The starting design is an antibody Fv that sits mainly against the loops of its target, a cupin domain-containing protein from Actinomycetes. Every structure and binding effect described here is computed rather than measured.

Target: MRITRLADGELFNPPGHTGVGPVRLQGGDATPTDEFSVVLSHYLPGATAGLAPQVSETVYVVLSGALVMTSGGEEATLQPYDSVHFTTGTTRTVENRTHLPASMLVIRATPRTEEQI

Starting design: VH: EVQLVESGGGLVQPGGSLRLSCAASGFTFSSYRMNWVRQAPGKGLEWVGEIFLKKDGYTTHYAESVKGRFTISRDDSKNSLYLQMNSLKTEDTAVYYCARGPGYGYRRRRRIVPEAPWGQGTTVTVSS VL: DIVMTQTPLSLSVTPGQPASISCKSSQSLDMYDGYSRINWVLQKPGQSPQRLIYEIKKRDSGVPDRFSGSGSGTDFTLKISRVEAEDVGVYYCMQMSDFHTFGQGTKLEIK

In silico complex, binder last:
Amino acid sequence: MRITRLADGELFNPPGHTGVGPVRLQGGDATPTDEFSVVLSHYLPGATAGLAPQVSETVYVVLSGALVMTSGGEEATLQPYDSVHFTTGTTRTVENRTHLPASMLVIRATPRTEEQI
Amino acid sequence: EVQLVESGGGLVQPGGSLRLSCAASGFTFSSYRMNWVRQAPGKGLEWVGEIFLKKDGYTTHYAESVKGRFTISRDDSKNSLYLQMNSLKTEDTAVYYCARGPGYGYRRRRRIVPEAPWGQGTTVTVSS
Amino acid sequence: DIVMTQTPLSLSVTPGQPASISCKSSQSLDMYDGYSRINWVLQKPGQSPQRLIYEIKKRDSGVPDRFSGSGSGTDFTLKISRVEAEDVGVYYCMQMSDFHTFGQGTKLEIK
């Protein structure tokens, strides 16, 4: 059993994100995992994650506030404890359109195949 | 031996269309994402687009410079990758390569993927 | 789009001397899954491109140990500890974190 305390979570800056503060809970170098990673993401009012393909199977779970998800021309607002699943390669956006902060968990499968190009 | 062989290049007028093919052999084609990459004469490499697996709904992505004009498809039964190029422009003149992308494999086989070279390329010339 | 900027664009090296190529991304490439998807590709004269390095620092099969990669965030480096005549060609960095983009290329020549 290995516990990560929130205060020790790694902060990082993913591409295409504005006003988003992600905190790595599991799956980083200090918190290695084999099959998936878990990140807590904080979204300030007006924060966005831009259009990007999911590098692996991904699930979001909203914890607080409300977040708007778009994918494939469809749009949905997720409330706390609502969740969304994305297959590998799916493009999406995330937006906090409210004047309150929001947060969600990002659970992502660890790629297990060697990449080629 | 893993091989990728591009074909279908040639001379075409601006506004014309051309379809490129890439024949794959020596690996389980249906388990790998595939890419098109091009190189204009005397220039660097430019990614054109990619296609995902059947399990991913054959999702495609394109560079902004070709979006809306180019379409990538694959036929897993023929081990073939295709690039349909419409509304061709002189700046599309390049050598076009197909390249094997990331594979979806069983855990115990992920490390035994033979090196896949890029193909040898096929030349597309868009000129009046 | 993520822009990959290589420096230098051209490099002339005496055989046996070290070489270093820098690649800078316009945004951090730190990903939610902890993987950094930076590859180094070599195109030798008259040949198709071939991958040398993947995931920042992992050498492909058959790549000599004089090639090494390093970096994080926005700053990535390919080093050749002792340049040999067979190393001539154009070196590209490539990011695969947000679609795919190549750097401009660095032409390596022997003095």

Numbering is sequential along each chain, and binder residues are marked VH or VL. In CDR-L1, VL Y32 nestles among target F12, P14, H17, P22, V39 and V106. VH F52, D56 and H61 together cover target P53, T88 and G89, while CDR-H3 follows the target's C-terminal tail. Each variant is compared with the parent sequence, the best design at that point.

Should I expect VL D33W to leave binding intact, or change it? The prediction is a change for the worse. This CDR-L1 aspartate rests against target R108, and with tryptophan the complex cannot be modelled reliably. A small acidic side chain probably suits the arginine better than a bulky ring.

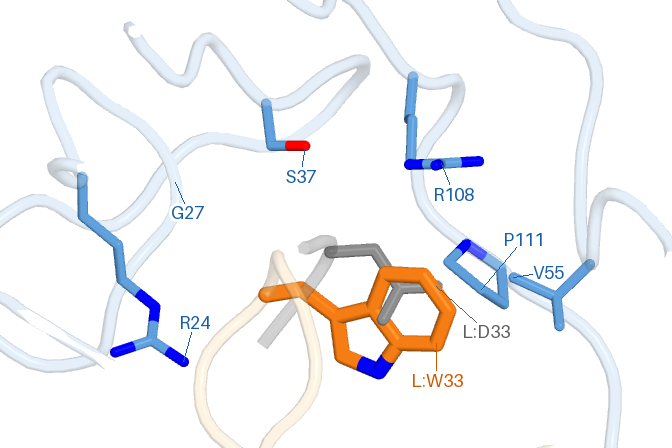
VL D33W, with the old side chain gray, the new one orange, and target residues including R24, V55 and R108 blue. Dashes in these pictures mark polar contacts in a single prediction; the description keeps to bonds found in a majority of the models.

Where does VL Y32D/S97R stand relative to the parent sequence? It falls behind in predicted binding. The mutations remove the ring lying among target F12, P14, V39 and V106 and enlarge a CDR-L3 serine that only grazes target V55. No dependable pose emerges. Putting a charge in that largely nonpolar pocket is a likely cost, but neither mutation is tested alone.

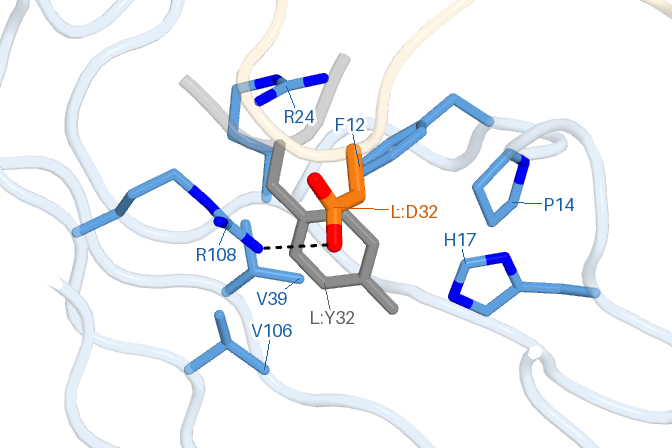
VL Y32D among target F12, P14, H17, V39 and V106.

If we make VL D33I, do we lose affinity? Yes, predicted affinity falls. Isoleucine is smaller than tryptophan, yet the binder's placement is again uncertain, suggesting that lost charge or polarity beside target R108 matters, whatever the bulk.

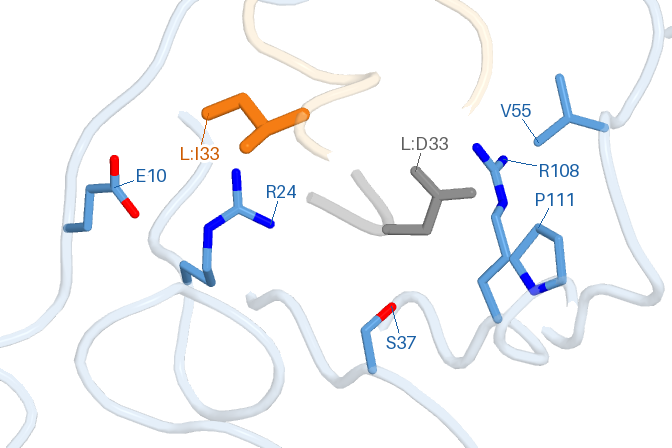
VL D33I, overlaid on the earlier pose, near target R24, V55 and R108.

Should I expect VH R33I/VL Y32I to alter binding? Yes, modelled binding weakens. VH R33, in CDR-H1, only brushes target V55 and T88, whereas VL Y32 fills its pocket and hydrogen-bonds to target S41. The new contacts cannot be assigned. Isoleucine may lack the tyrosine's reach and hydroxyl, though the VH mutation could share the blame.

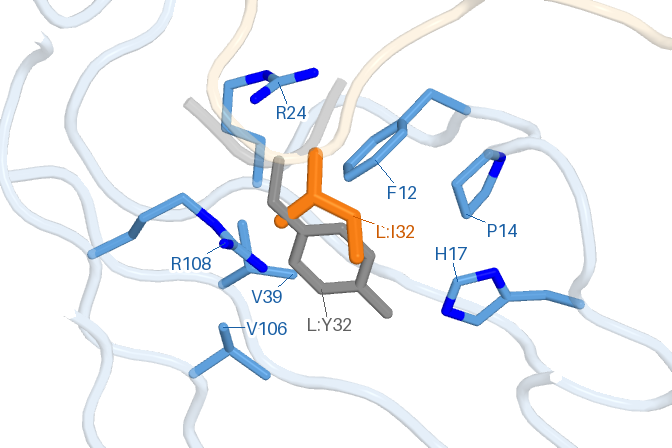
VL Y32I among target F12, P14, H17, V39 and V106.

Where does VL M31Q stand against the parent sequence? It is about level in predicted binding and is not kept. Glutamine gives up this CDR-L1 methionine's packing against target P15 and V55 but retains the backbone hydrogen bond to target R24. VL Y32 gains a hydrogen bond to target H17 while VL D33 leaves target R108, so gains and losses may cancel.

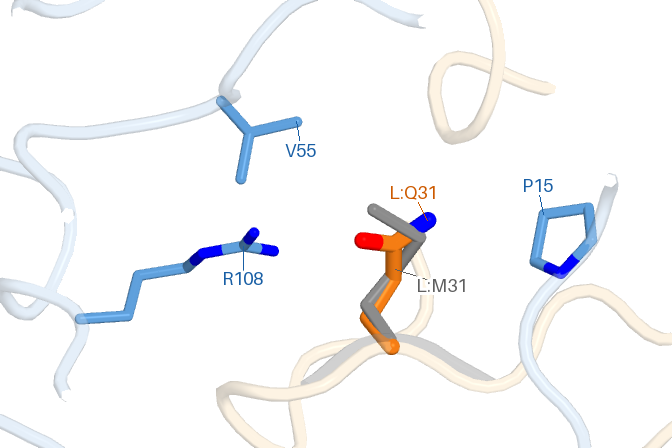
VL M31Q beside target P15, V55 and R108.

If we make VL M31S, do we lose affinity? No, we are predicted to gain it, and this becomes the parent sequence. Serine also sheds the methionine's packing and keeps the backbone bond. VL Y32 again bonds to target H17, but now VL D33 stays against target R108, and VL D30 meets target N13 and hydrogen-bonds to its backbone. A small residue here seems to let its neighbours settle.

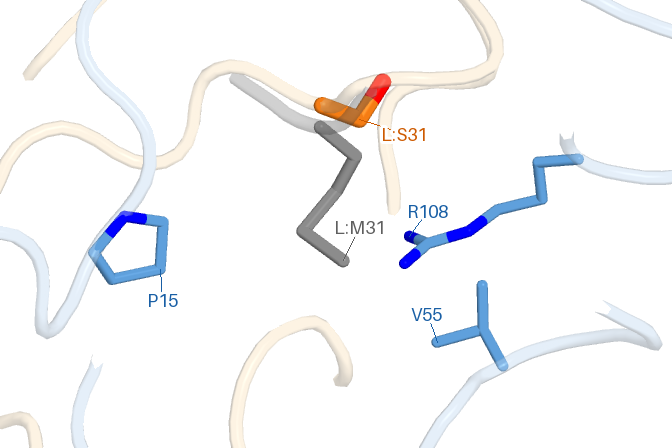
VL M31S beside target P15, V55 and R108.

Should I expect VH R111I to leave binding intact? No, it is predicted to worsen. This CDR-H3 arginine has no lasting contact with the target, and the variant cannot be placed with confidence, so the contacts do not explain the loss.

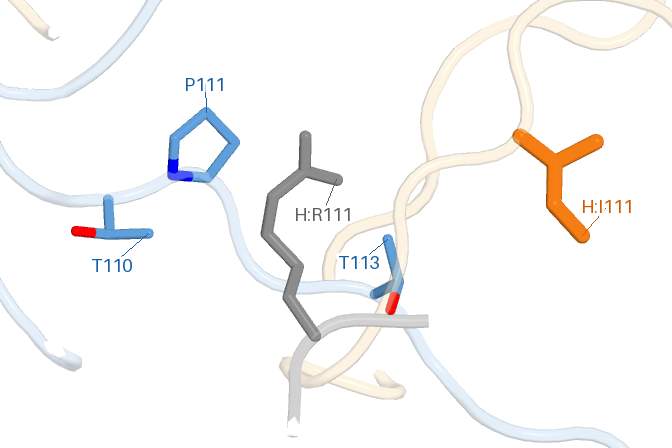
VH R111I, overlaid on the earlier pose, near target T110, P111 and T113.

How does VL D33S compare with the parent sequence? It is far behind in computed binding. Serine is small and polar, yet replacing the aspartate beside target R108 once more leaves no trustworthy pose. Tryptophan, isoleucine and serine all lack the negative charge, which is plausibly what this position needs.

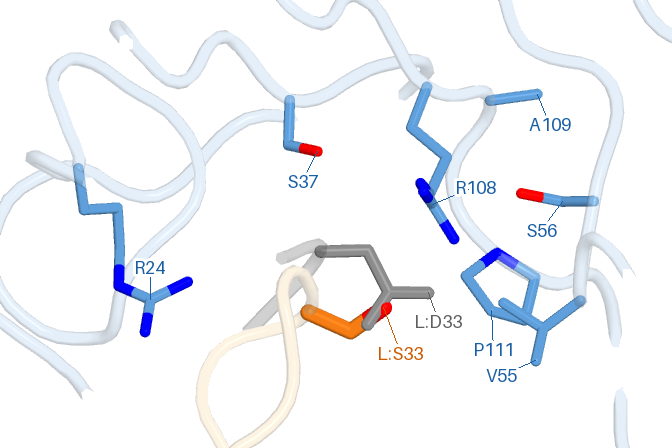
VL D33S near target R24, S37, V55 and R108.

If we make VL S36N, do we lose affinity? No, predicted affinity rises, and the mutation joins VL M31S in the parent sequence. Neither residue at this CDR-L1 position holds a contact with the target. Asparagine might influence the loop's shape, but the contacts offer no explanation.

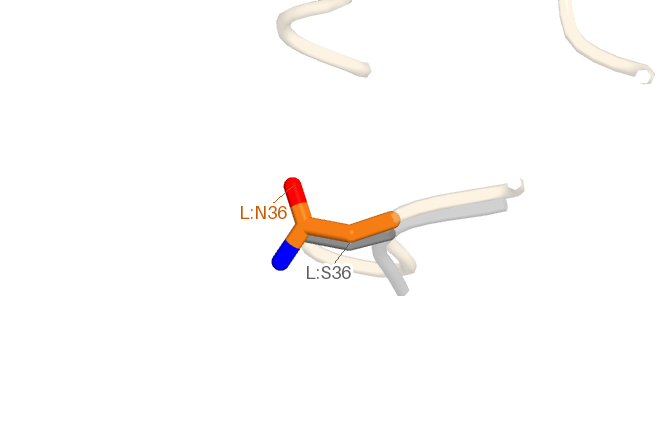
VL S36N, with no target residue close enough to draw.

Should I expect VL S31T to change binding? Yes, the prediction is much worse. The serine's backbone bonds to target R24, while the threonine variant finds no convincing pose. Since the larger methionine and glutamine are both accommodated, size alone is an unlikely cause; threonine's branching next to the backbone may distort the loop.

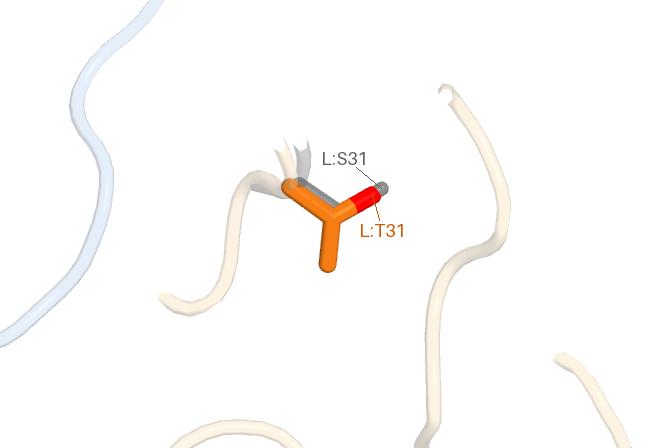
VL S31T, with no target residue near enough to show.

Where does VL D30F stand relative to the parent sequence? It trails far behind in predicted binding. This CDR-L1 aspartate lies against target F12 and N13 and hydrogen-bonds to the latter's backbone. The variant's contacts are uncertain, but a phenyl ring cannot make that bond and may crowd the target loop.

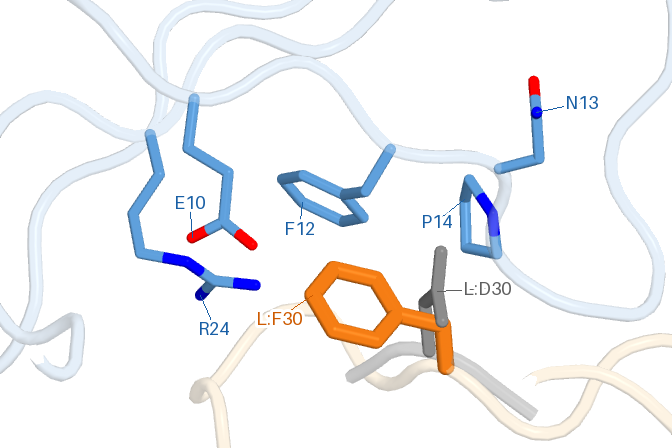
VL D30F near target F12, N13, P14 and R24.

If we make VH D56E, do we lose affinity? Yes, computed affinity falls sharply. The CDR-H2 aspartate sits against target T88, and glutamate yields no reliable model of the complex. With the charge unchanged, the extra length is the likely problem.

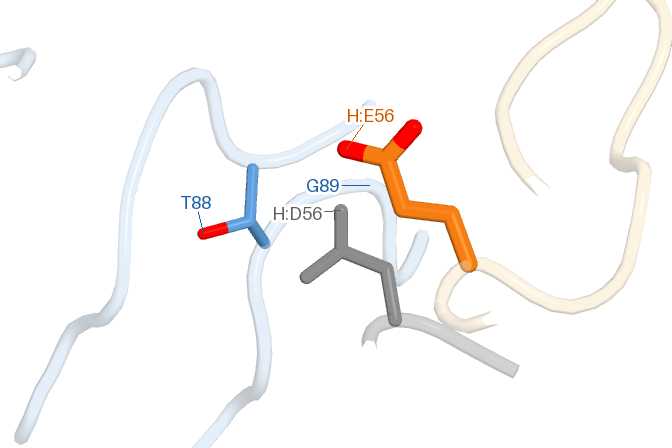
VH D56E beside target T88 and G89.

Should I expect VL D30N to leave binding intact, or change it? It changes for the worse in the prediction. Asparagine still touches target F12 but loses both the packing and the hydrogen bond at target N13. VL Y32 also loses its bond to target H17 and its contact with target R108, which VL D33 now meets. Because the shapes are so similar, the carboxylate itself appears to organize this stretch.

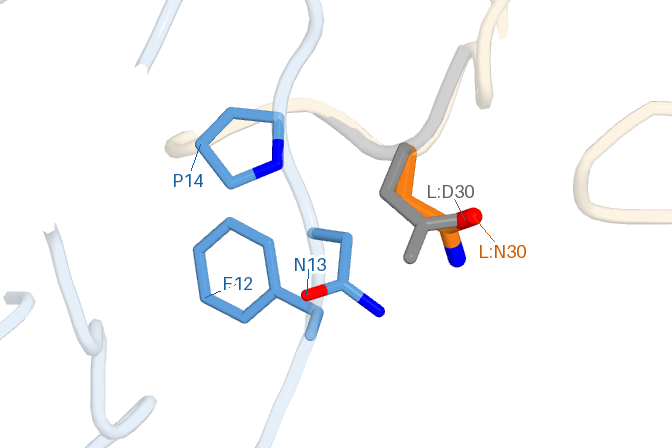
VL D30N beside target F12, N13 and P14.

Where does VH G105I/R109K stand against the parent sequence? It is far ahead in predicted binding, and both CDR-H3 mutations are carried forward. VH I105 only skims the target's tail, as the glycine did, and neither residue at VH 109 makes a persistent contact.

The pose shifts, however. In CDR-H1, VH S31 now hydrogen-bonds to the backbone of target E114, and VH Y32 lies against target T113 and E115. Meanwhile VL Y35 releases target T110 and P111, and VL R37 releases target V55. Replacing a flexible glycine may favor this arrangement, but the two mutations' effects cannot be separated.

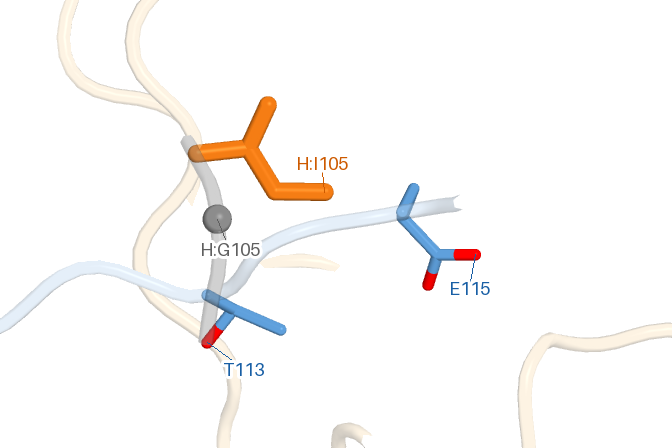
VH G105I near target T113 and E115, with the old binder overlaid on the new pose.

If we make VH Y106D, do we lose affinity? Yes, a large drop is predicted. This CDR-H3 tyrosine leans on target T110 and R112, whereas aspartate holds neither. The new CDR-H1 contacts with target T113, E114 and E115 disappear too. VH R107 gains a salt bridge to target E35 but approaches the like-charged target R112. The ring probably helps hold the tail in place.

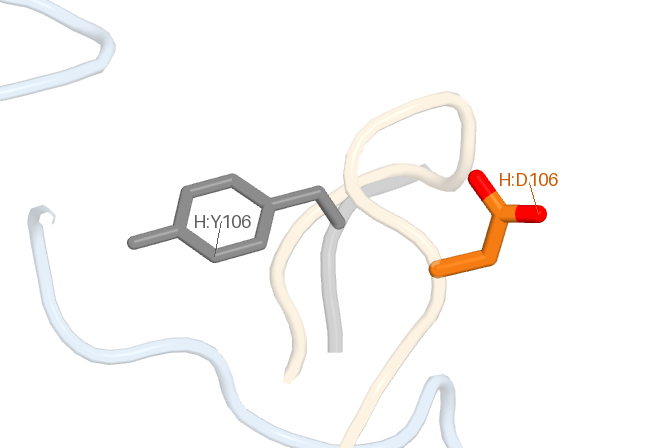
VH Y106D, with the old binder overlaid on the new pose and no target residue close enough to draw.

Should I expect VL D30S to leave binding intact? No, modelled binding becomes much weaker. Like asparagine, serine keeps target F12 but loses N13, and VL Y32 again loses its H17 bond and R108 contact on the target. New packing elsewhere, including VL I2 against target P15, apparently cannot make up for the missing carboxylate.

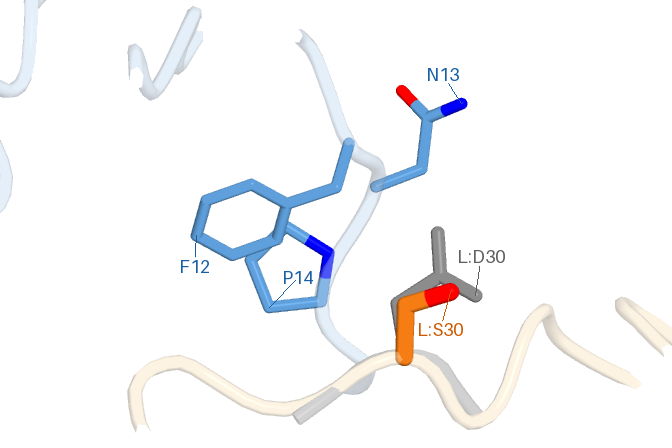
VL D30S beside target F12, N13 and P14.

How does VL F99K compare with the parent sequence? It is far behind in predicted binding. The CDR-L3 phenylalanine rests on target P53, while lysine finds no stable partner. VH Y104 loses a backbone hydrogen bond to target T113 and VH Y106 leaves target T110, although new contacts form at target P15 and G89. A flat aromatic face likely suits the proline better than a flexible, charged chain.

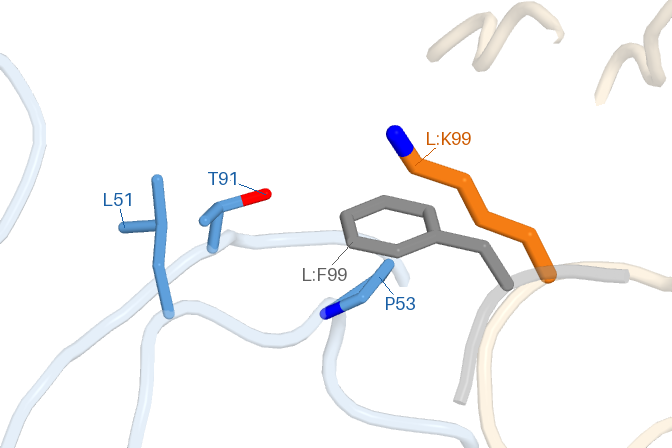
VL F99K near target L51, P53 and T91.

The best design overall combines VH G105I/R109K with VL M31S/S36N. It is predicted to bind far better than the start, and its interface is modelled with confidence.

Final design: VH: EVQLVESGGGLVQPGGSLRLSCAASGFTFSSYRMNWVRQAPGKGLEWVGEIFLKKDGYTTHYAESVKGRFTISRDDSKNSLYLQMNSLKTEDTAVYYCARGPGYIYRRKRRIVPEAPWGQGTTVTVSS VL: DIVMTQTPLSLSVTPGQPASISCKSSQSLDSYDGYNRINWVLQKPGQSPQRLIYEIKKRDSGVPDRFSGSGSGTDFTLKISRVEAEDVGVYYCMQMSDFHTFGQGTKLEIK

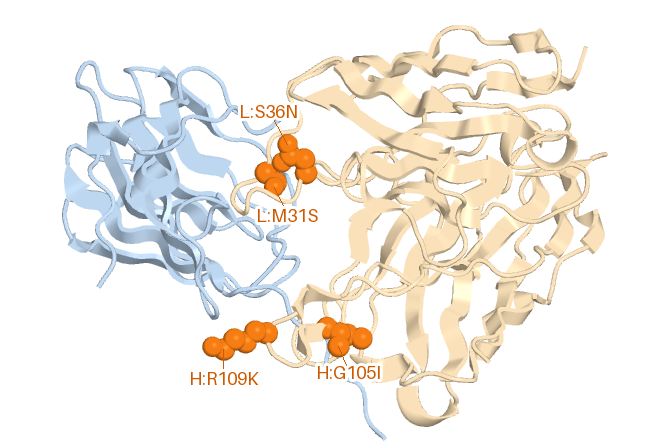
The whole final complex, with the target pale blue, the binder pale orange and side chains that differ from the start as orange spheres.

Against this target, the predictions favor a CDR-L1 with aspartate at VL 30 for the backbone of target N13, a small unbranched serine at VL 31, and aspartate at VL 33 near target R108. Tyrosine at VL 32 occupies the pocket around target F12, H17 and V106, though it is replaced only alongside other mutations. Elsewhere they favor aromatic rings at VL 99, against target P53, and VH 106, against target T110 and R112, plus a short aspartate at VH 56 beside target T88.

They also prefer VL N36, VH R111 and the VH I105/K109 pair, despite little or no direct contact. The changes to avoid are neutralizing the aspartates at VL 30 and 33, branching at VL 31, lengthening VH 56, and trading the interface's aromatic rings for charged side chains.